# Nanobody design against a Burkholderia carrier domain

The target is a carrier domain-containing protein from the Burkholderia cepacia complex.

Target sequence: MSNDTRDTVRTFLQGLTNRPFIDQEENLFERGLLTSLTAMAVVDWIETTFGFTVEGDDLTQANLGSIRAIAAYIDSRLTGAAPVAAGGNACATNAA

Starting nanobody, numbered sequentially along the chain: EVQLQASGGGLVQAGGSLRLSCAASGSDVSIDRMAWYRQSPGKERELVAKSVVGRLTYADSVKGRFTISNDAAKNTVDLQMNSLKPEDTAVYYCNAAWVEIRGSSFRRSSVWGQGTQVTVSS

In silico complex, binder last:
């Protein structure tokens, strides 16, 4: 689940920045890949692709500063109080 | 404080053309996203076209007929509407959005312009 989100985010960012590969832990701000211009493109892409609104308080480097952070943020918004494998069986839910 | 002024609406016969213009004023910030929406009576407002950092997106119903473009010298975003149909009749609104980096966070801002009426007669 989070790996699929990471791959989706990586593919988008590599296309946006014209980079052949971006490491999932790379700090996008320090590398100059996430500027005010590209941040708007990332936020718009998230909202369009995943169908939720990025709230003002969520606009932080902690949420948007790397591929891993962006993917984790997306996953948390899509699942809300997301089931966690360590705390229970999330794959056993029968939500349609 | 950013303000948007939309213009260029009017009455046109089917098959005709109009060019809408959205001018941003009152701010030093760069506008990163400009979009045109429209709303017909009894319907929800829908996206017509947007430009996000030069990436263009169009509603399926207007592809090939409408073109969004920037004029950086005038700080405007235009919507060229060709081959107009009666179903394009609506109030057209422009919307602008941008992001500012503030330390370890971002601030997202957006603003709507007032609508401009487009009426296409058969």
């Amino acid at each position: 689940m989070s790996n699929d989100t990471r791959d989706t985010v990586r593919t988008f960012l590599q296309g946006l920045t014209n980079r052949p590969f971006i490491d999932q832990e790379e700090n996008l701000f320090e590398r100059g890949l996430l500027t005010s211009l590209t941040a708007m493109a990332v936020v718009d892409w998230i909202e369009t692709t995943f169908g939720f609104t990025v709230e003002g308080d969520d606009l932080t480097q902690a949420n948007l500063g790397s591929i891993r952070a962006i993917a984790a943020y997306i996953d948390s918004r899509l699942t809300g109080a997301a089931p966690v494998a360590a705390g229970g069986n999330a794959c056993a839910t029968n939500a349609a | 404080e950013v303000q948007l002024q939309a213009s260029g609406g009017g009455l046109v016969q089917a098959g005709g053309s109009l060019r809408l213009s959205c001018a941003a004023s009152g701010s030093d910030v760069s506008i990163d996203r400009m979009a045109w929406y429209r709303q017909s009576p009894g319907k929800e407002r829908e996206l017509v076209a947007k430009s996000v950092v030069g990436r263009l997106t169009y509603a399926d119903s207007v592809k090939g007929r409408f073109t969004i473009s920037n004029d950086a010298a005038k700080n405007t975003v235009d919507l060229q509407m060709n081959s107009l149909k009666p179903e394009d009749t609506a109030v057209y609104y422009c919307n602008a959005a941008w992001v500012e980096i503030r330390g370890s966070s971002f601030r997202r801002s957006s603003v709507w312009g007032q609508g401009t009426q487009v009426t296409v007669s058969s």

Every structure here is predicted, and every judgment of binding is computed from those models rather than measured.

## The CDR loops and the helix around target Met40

The first candidate swaps binder Val53 to Leu, Arg55 to Val and Ala97 to Tyr, and is predicted to bind worse than the template (the best design so far, here the starting nanobody). In the template, Val53 rests on target Leu37, while Arg55 and Ala97 graze target Phe12 and Met40, respectively. The candidate cannot be placed reliably, so its contacts offer no explanation.

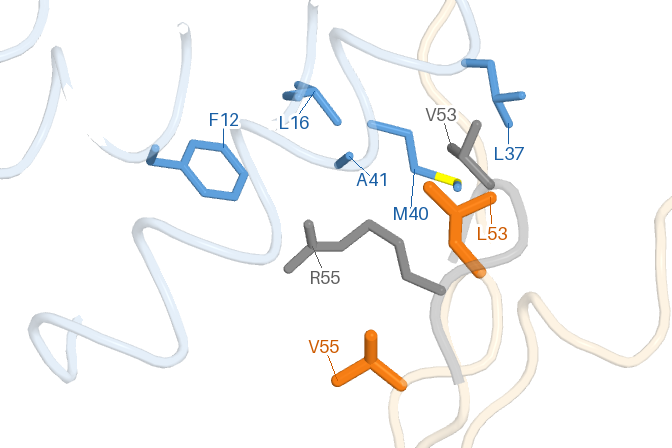
Val53 to Leu and Arg55 to Val near target Phe12 and Leu37, with old side chains gray, new ones orange and target residues blue. These views use one predicted model apiece and draw its polar contacts as dashes; the text follows the consensus of the predictions, so the two can differ.

Swapping Val99 to Ile, Ser104 to Tyr and Phe106 to Lys in CDR3 is predicted to be damaging. The template's Phe106 sits among target Phe29, Leu34, Leu59 and Leu64. A charge would plausibly suit that greasy patch poorly, but with several swaps and no dependable pose, the cause stays open.

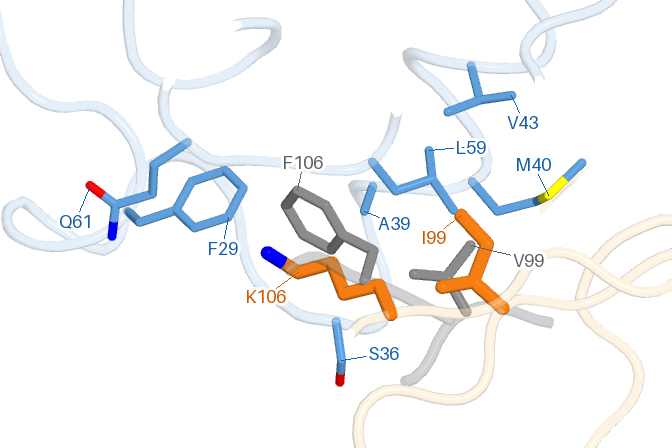
Phe106 to Lys and Val99 to Ile beside target Phe29, Met40 and Leu59.

Ser105 to Gly is predicted to be tolerated, with no real gain, so the template stays. Either residue only brushes target Leu59, Thr60 and Gln61, suggesting that the serine side chain contributes little.

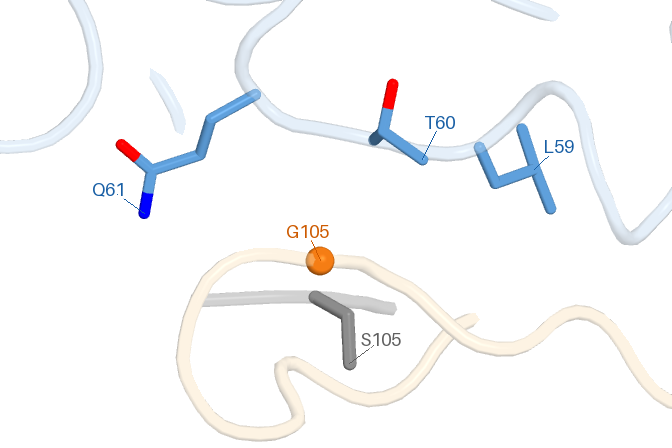
Ser105 to Gly by target Leu59, Thr60 and Gln61, with the old binder laid onto the new pose.

With Val52 to Lys, Val53 to Trp and Val99 to Trp, the nanobody is predicted to bind worse. The valines lie against target Asp44, Leu37 and Met40, respectively, along one helix face. Much larger side chains may crowd it, though no trustworthy pose emerges to show this.

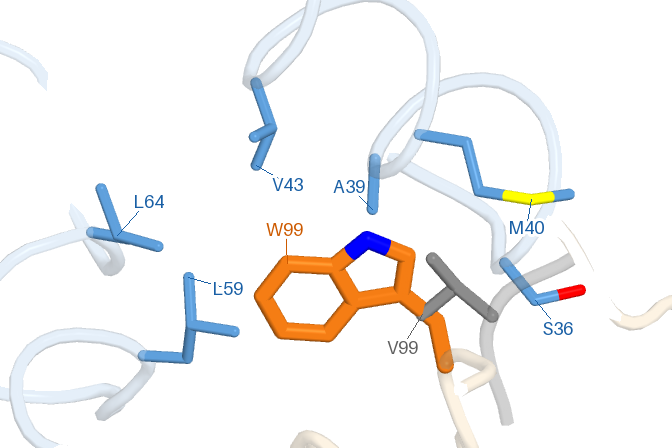
Val99 to Trp near target Ala39, Met40, Val43 and Leu59.

Arg33 to Leu, Val52 to Ile and Val99 to Leu are together predicted to be strongly advantageous, and this candidate becomes the template. Leu33 in CDR1 keeps target Met40 and adds Leu37, while Ile52 in CDR2 adds target Ala41. Leu99 reaches beyond target Met40 to Ala39, Val43 and Leu59. Fuller hydrophobic coverage of the helix probably outweighs some packing lost by binder Asp32 and Ile101, although the credit cannot be divided here.

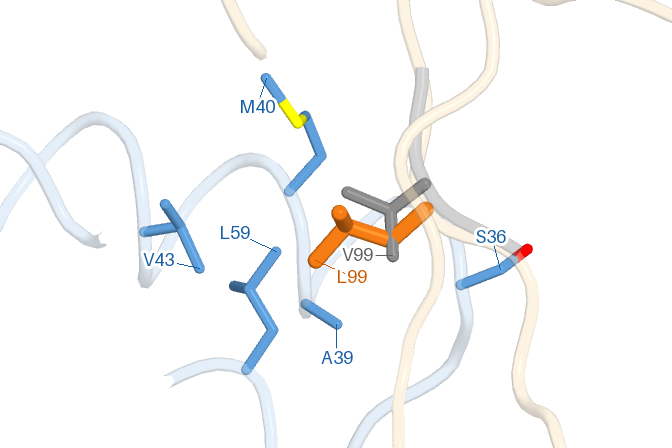
Val99 to Leu among target Ala39, Met40, Val43 and Leu59.

The candidate with Asp32 to His in CDR1 is predicted to bind far better, and the swap is carried forward. The aspartate hardly reaches target Leu37, whereas histidine lies against target Ser36, Leu37 and Met40. A largely neutral ring is probably easier to bury here than a carboxylate. Nearby, binder Leu33 trades target Leu37 for Asp44, and binder Arg55 loses a salt bridge to that aspartate.

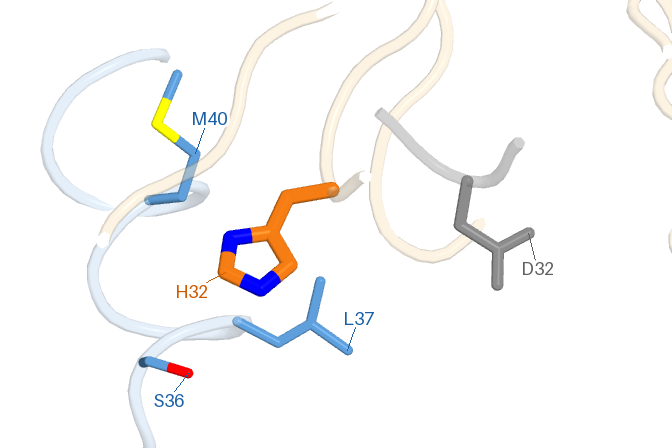
Asp32 to His by target Ser36, Leu37 and Met40, with the old binder laid onto the new pose.

Returning Leu99 to Val is predicted to be damaging. Valine keeps target Met40 but touches Ser36 in place of Ala39. Leucine's shape seems to fit this spot better, which suggests that it contributed to the earlier triple swap.

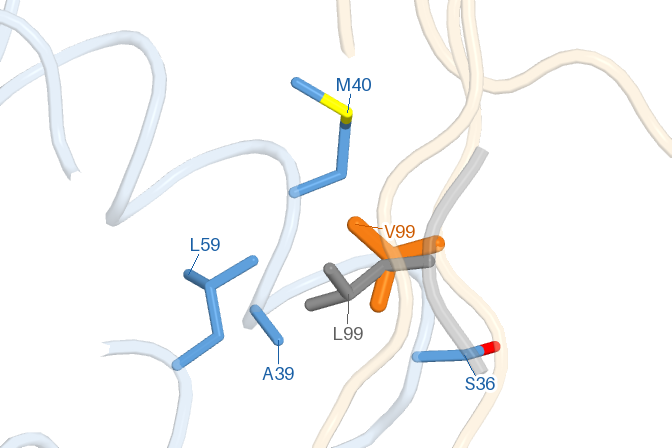
Leu99 to Val beside target Ser36, Ala39 and Met40.

## CDR3 and the surface around target Leu59

Arg108 to Ser is predicted to be severely damaging. The arginine lies along target Met40, forms a salt bridge with target Glu47 and hydrogen-bonds to the backbone of target Val54. Serine instead engages target Leu59, and the pose shifts. The site appears to favor a long, positively charged side chain.

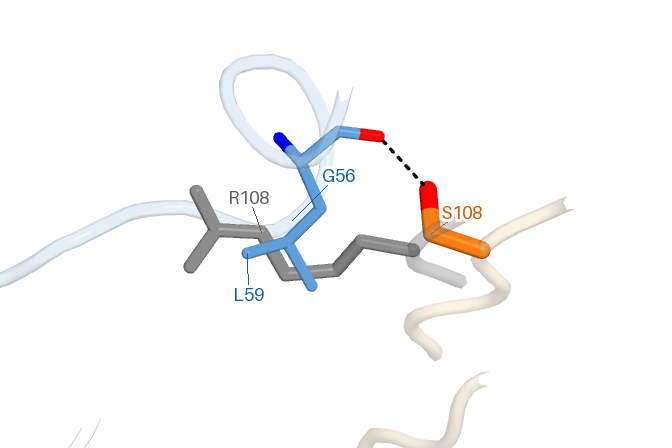
Arg108 to Ser near target Gly56 and Leu59, with the old binder laid onto the new pose.

Combining Leu99 to Pro, Ser105 to Asp and Phe106 to Trp gives a candidate predicted to bind much worse. Tryptophan still covers target Phe29, Leu59 and Leu64, and Asp105 gains a hydrogen bond to the backbone of target Gln61. However, Pro99 gives up target Ala39, and binder His32 leaves target Ser36 and Met40. Disturbed packing on the helix may be the cost.

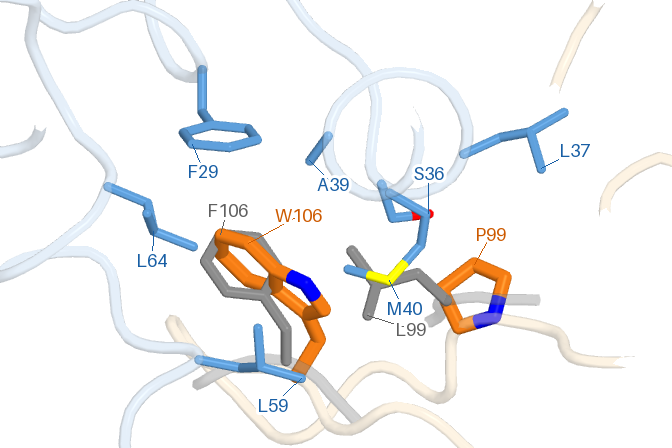
Phe106 to Trp and Leu99 to Pro among target Phe29, Ser36, Met40 and Leu59.

On its own, Phe106 to Gly is predicted to be damaging. The backbone hydrogen bond to target Leu59 survives, but the ring's packing against target Phe29, Leu59, Thr60, Gln61 and Leu64 disappears. Backbone pairing apparently cannot make up for an empty hydrophobic patch.

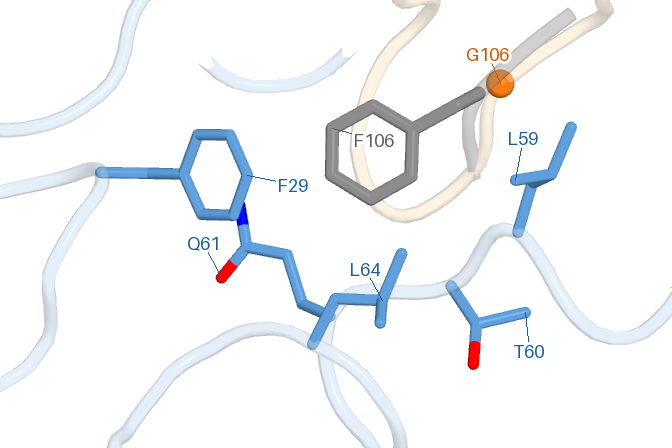
Phe106 to Gly beside target Phe29, Leu59 and Leu64.

His32 to Tyr, Phe106 to Leu and Arg108 to Lys are predicted to be tolerated as a set, leaving the template in place. Leu106 retains target Phe29 and Leu59, but Tyr32 and Lys108 only skim the target. These thinner contacts do not explain the level result. It may help that the swaps preserve a ring, a hydrophobe and a positive charge.

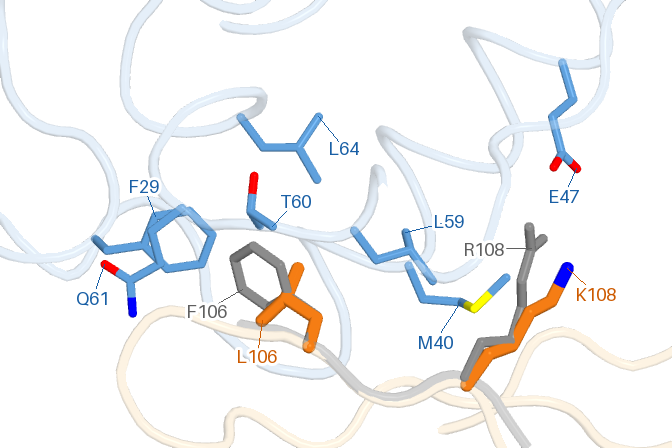
Phe106 to Leu and Arg108 to Lys near target Phe29, Glu47 and Leu59.

A candidate carrying His32 to Asn, Leu99 to Val and Ile101 to Leu is predicted to bind far worse. Asn32 loses target Ser36, Val99 loses target Ala39, and Leu101 lacks the isoleucine's packing against target Phe29 and Ser36. Valine at 99 is already unfavorable alone, and the other losses probably compound it.

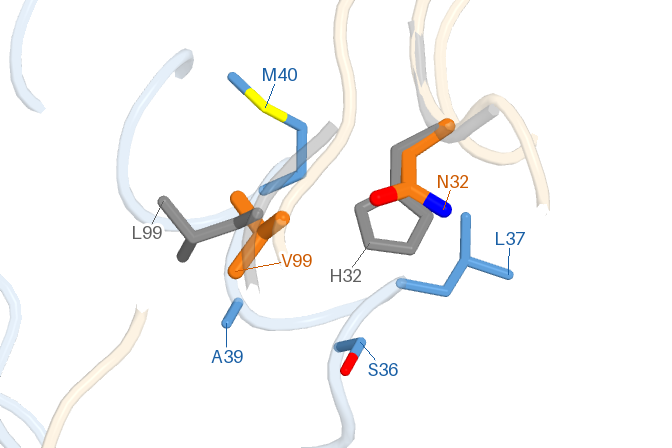
His32 to Asn and Leu99 to Val by target Ser36, Ala39 and Met40, with the old binder laid onto the new pose.

Pairing Ser105 to Leu with Phe106 to Val is predicted to be very damaging. Leu105 stays peripheral, while Val106 holds target Leu59 and Thr60 but misses Phe29, Gln61 and Leu64. Valine may be too short to span the patch, though that alone would not explain a larger penalty than glycine's.

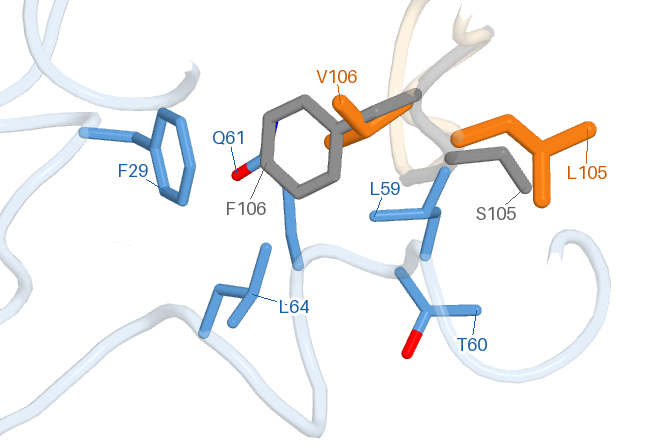
Phe106 to Val and Ser105 to Leu near target Phe29, Leu59 and Thr60.

## The base and tip of CDR3

Ala97 to Leu, at the base of CDR3, is predicted to be highly damaging. Leucine presses on target Met40, which alanine scarcely reaches, but binder His32 loses its packing against target Ser36, Leu37 and Met40. The added bulk seems to displace a more valuable neighbor.

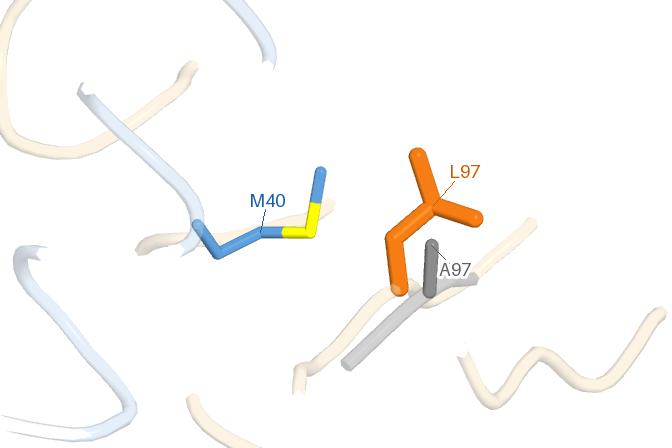
Ala97 to Leu beside target Met40.

With Ser104 to Arg, Ser105 to Arg and Phe106 to Asn, the binder is predicted to bind much worse. Arg105 finds a salt bridge with target Asp57, but the loop loses its backbone hydrogen bonds to target Leu59 and Gln61, and Asn106 packs only against target Leu59. The new charge pair apparently cannot repay those losses.

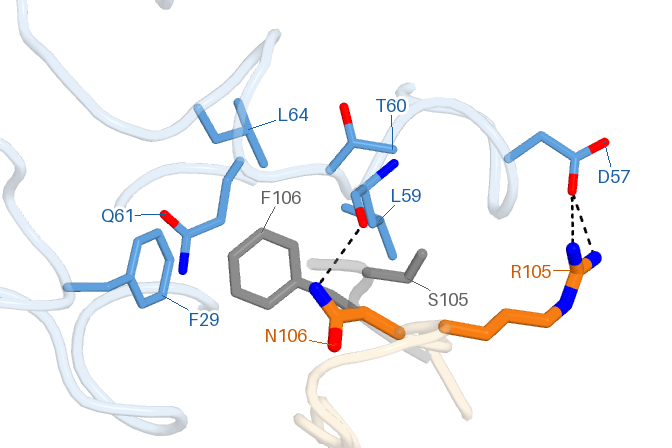
Phe106 to Asn and Ser105 to Arg near target Phe29, Asp57 and Leu59.

Swapping Leu99 to Ile is predicted to be damaging. Isoleucine keeps target Ala39 and Met40 and even adds Val43, so its own contacts do not account for the result. Binder Arg108 does lose target Met40. Since valine also falls short, branching next to the backbone may be unwelcome at 99.

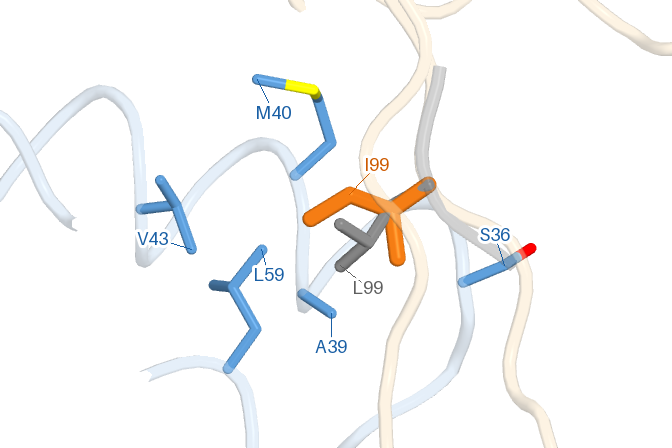
Leu99 to Ile among target Ala39, Met40 and Val43.

Ser104 to Pro with Ser105 to Thr is predicted to be advantageous, and both enter the template. The contacts show no reason: Pro104 keeps the backbone hydrogen bond to target Gln61, and Thr105 still only grazes target Leu59 and Thr60. The less flexible residues might hold the loop in its bound shape, but neither is tested alone.

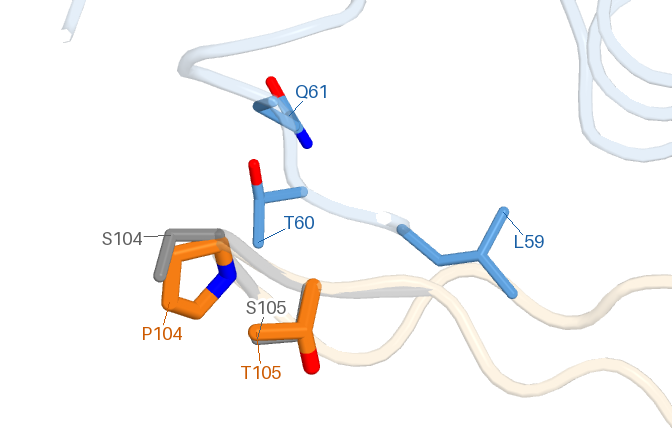
Ser104 to Pro and Ser105 to Thr beside target Leu59, Thr60 and Gln61.

The candidate with Lys50 to Asn and Leu99 to His is predicted to bind far worse. In the template, CDR2's Lys50 forms a salt bridge with target Asp44 and a hydrogen bond with target Thr48, while Leu99 covers target Ala39 and Met40. Removing the charge or making 99 polar could each hurt, but the pose is too uncertain to say.

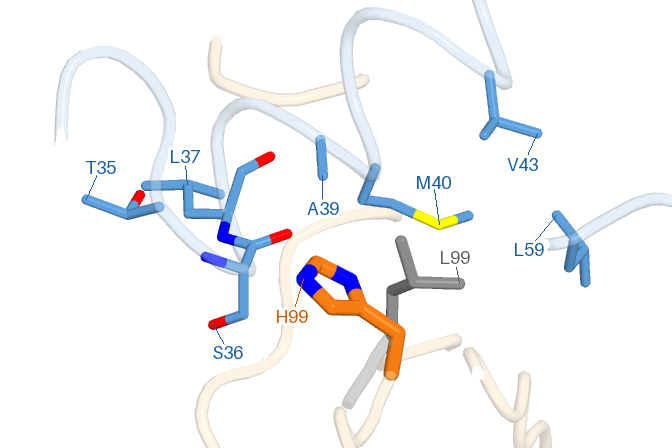
Leu99 to His near target Ala39 and Met40, with the candidate laid onto the template's pose.

## The whole interface

The best design carries Asp32 to His, Arg33 to Leu, Val52 to Ile, Val99 to Leu, Ser104 to Pro and Ser105 to Thr. Its interface is modelled with confidence, and it is predicted to bind far better than the starting nanobody.

Final sequence: EVQLQASGGGLVQAGGSLRLSCAASGSDVSIHLMAWYRQSPGKERELVAKSIVGRLTYADSVKGRFTISNDAAKNTVDLQMNSLKPEDTAVYYCNAAWLEIRGPTFRRSSVWGQGTQVTVSS

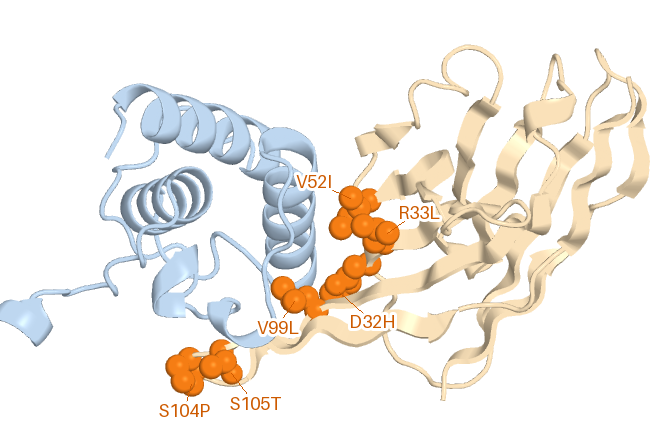
The final complex, with the target pale blue, the binder pale orange and side chains that differ from the start as orange spheres.

The predictions favor a close, mostly hydrophobic fit over target Leu37, Ala39, Met40 and Ala41. The binder supplies it with histidine at 32, medium-sized aliphatic residues at 33, 52 and 53, and leucine rather than valine or isoleucine at 99. Further along the helix, binder Lys50 and Arg108 meet target Asp44 and Glu47 with long, positive side chains, although Lys50 is never tested alone.

In CDR3, the models favor Ile101 and a large hydrophobe at 106 against target Phe29, together with backbone pairing to target Leu59 and Gln61. Phenylalanine suits binder position 106, leucine is tolerated there in one combination, and Pro104 with Thr105 improves on the serines. The predictions argue against bulk at 97, aspartate at 32, a small or polar residue at 106 and a short one at 108, and against any new contact that costs the binder His32's packing or the CDR3 backbone hydrogen bonds.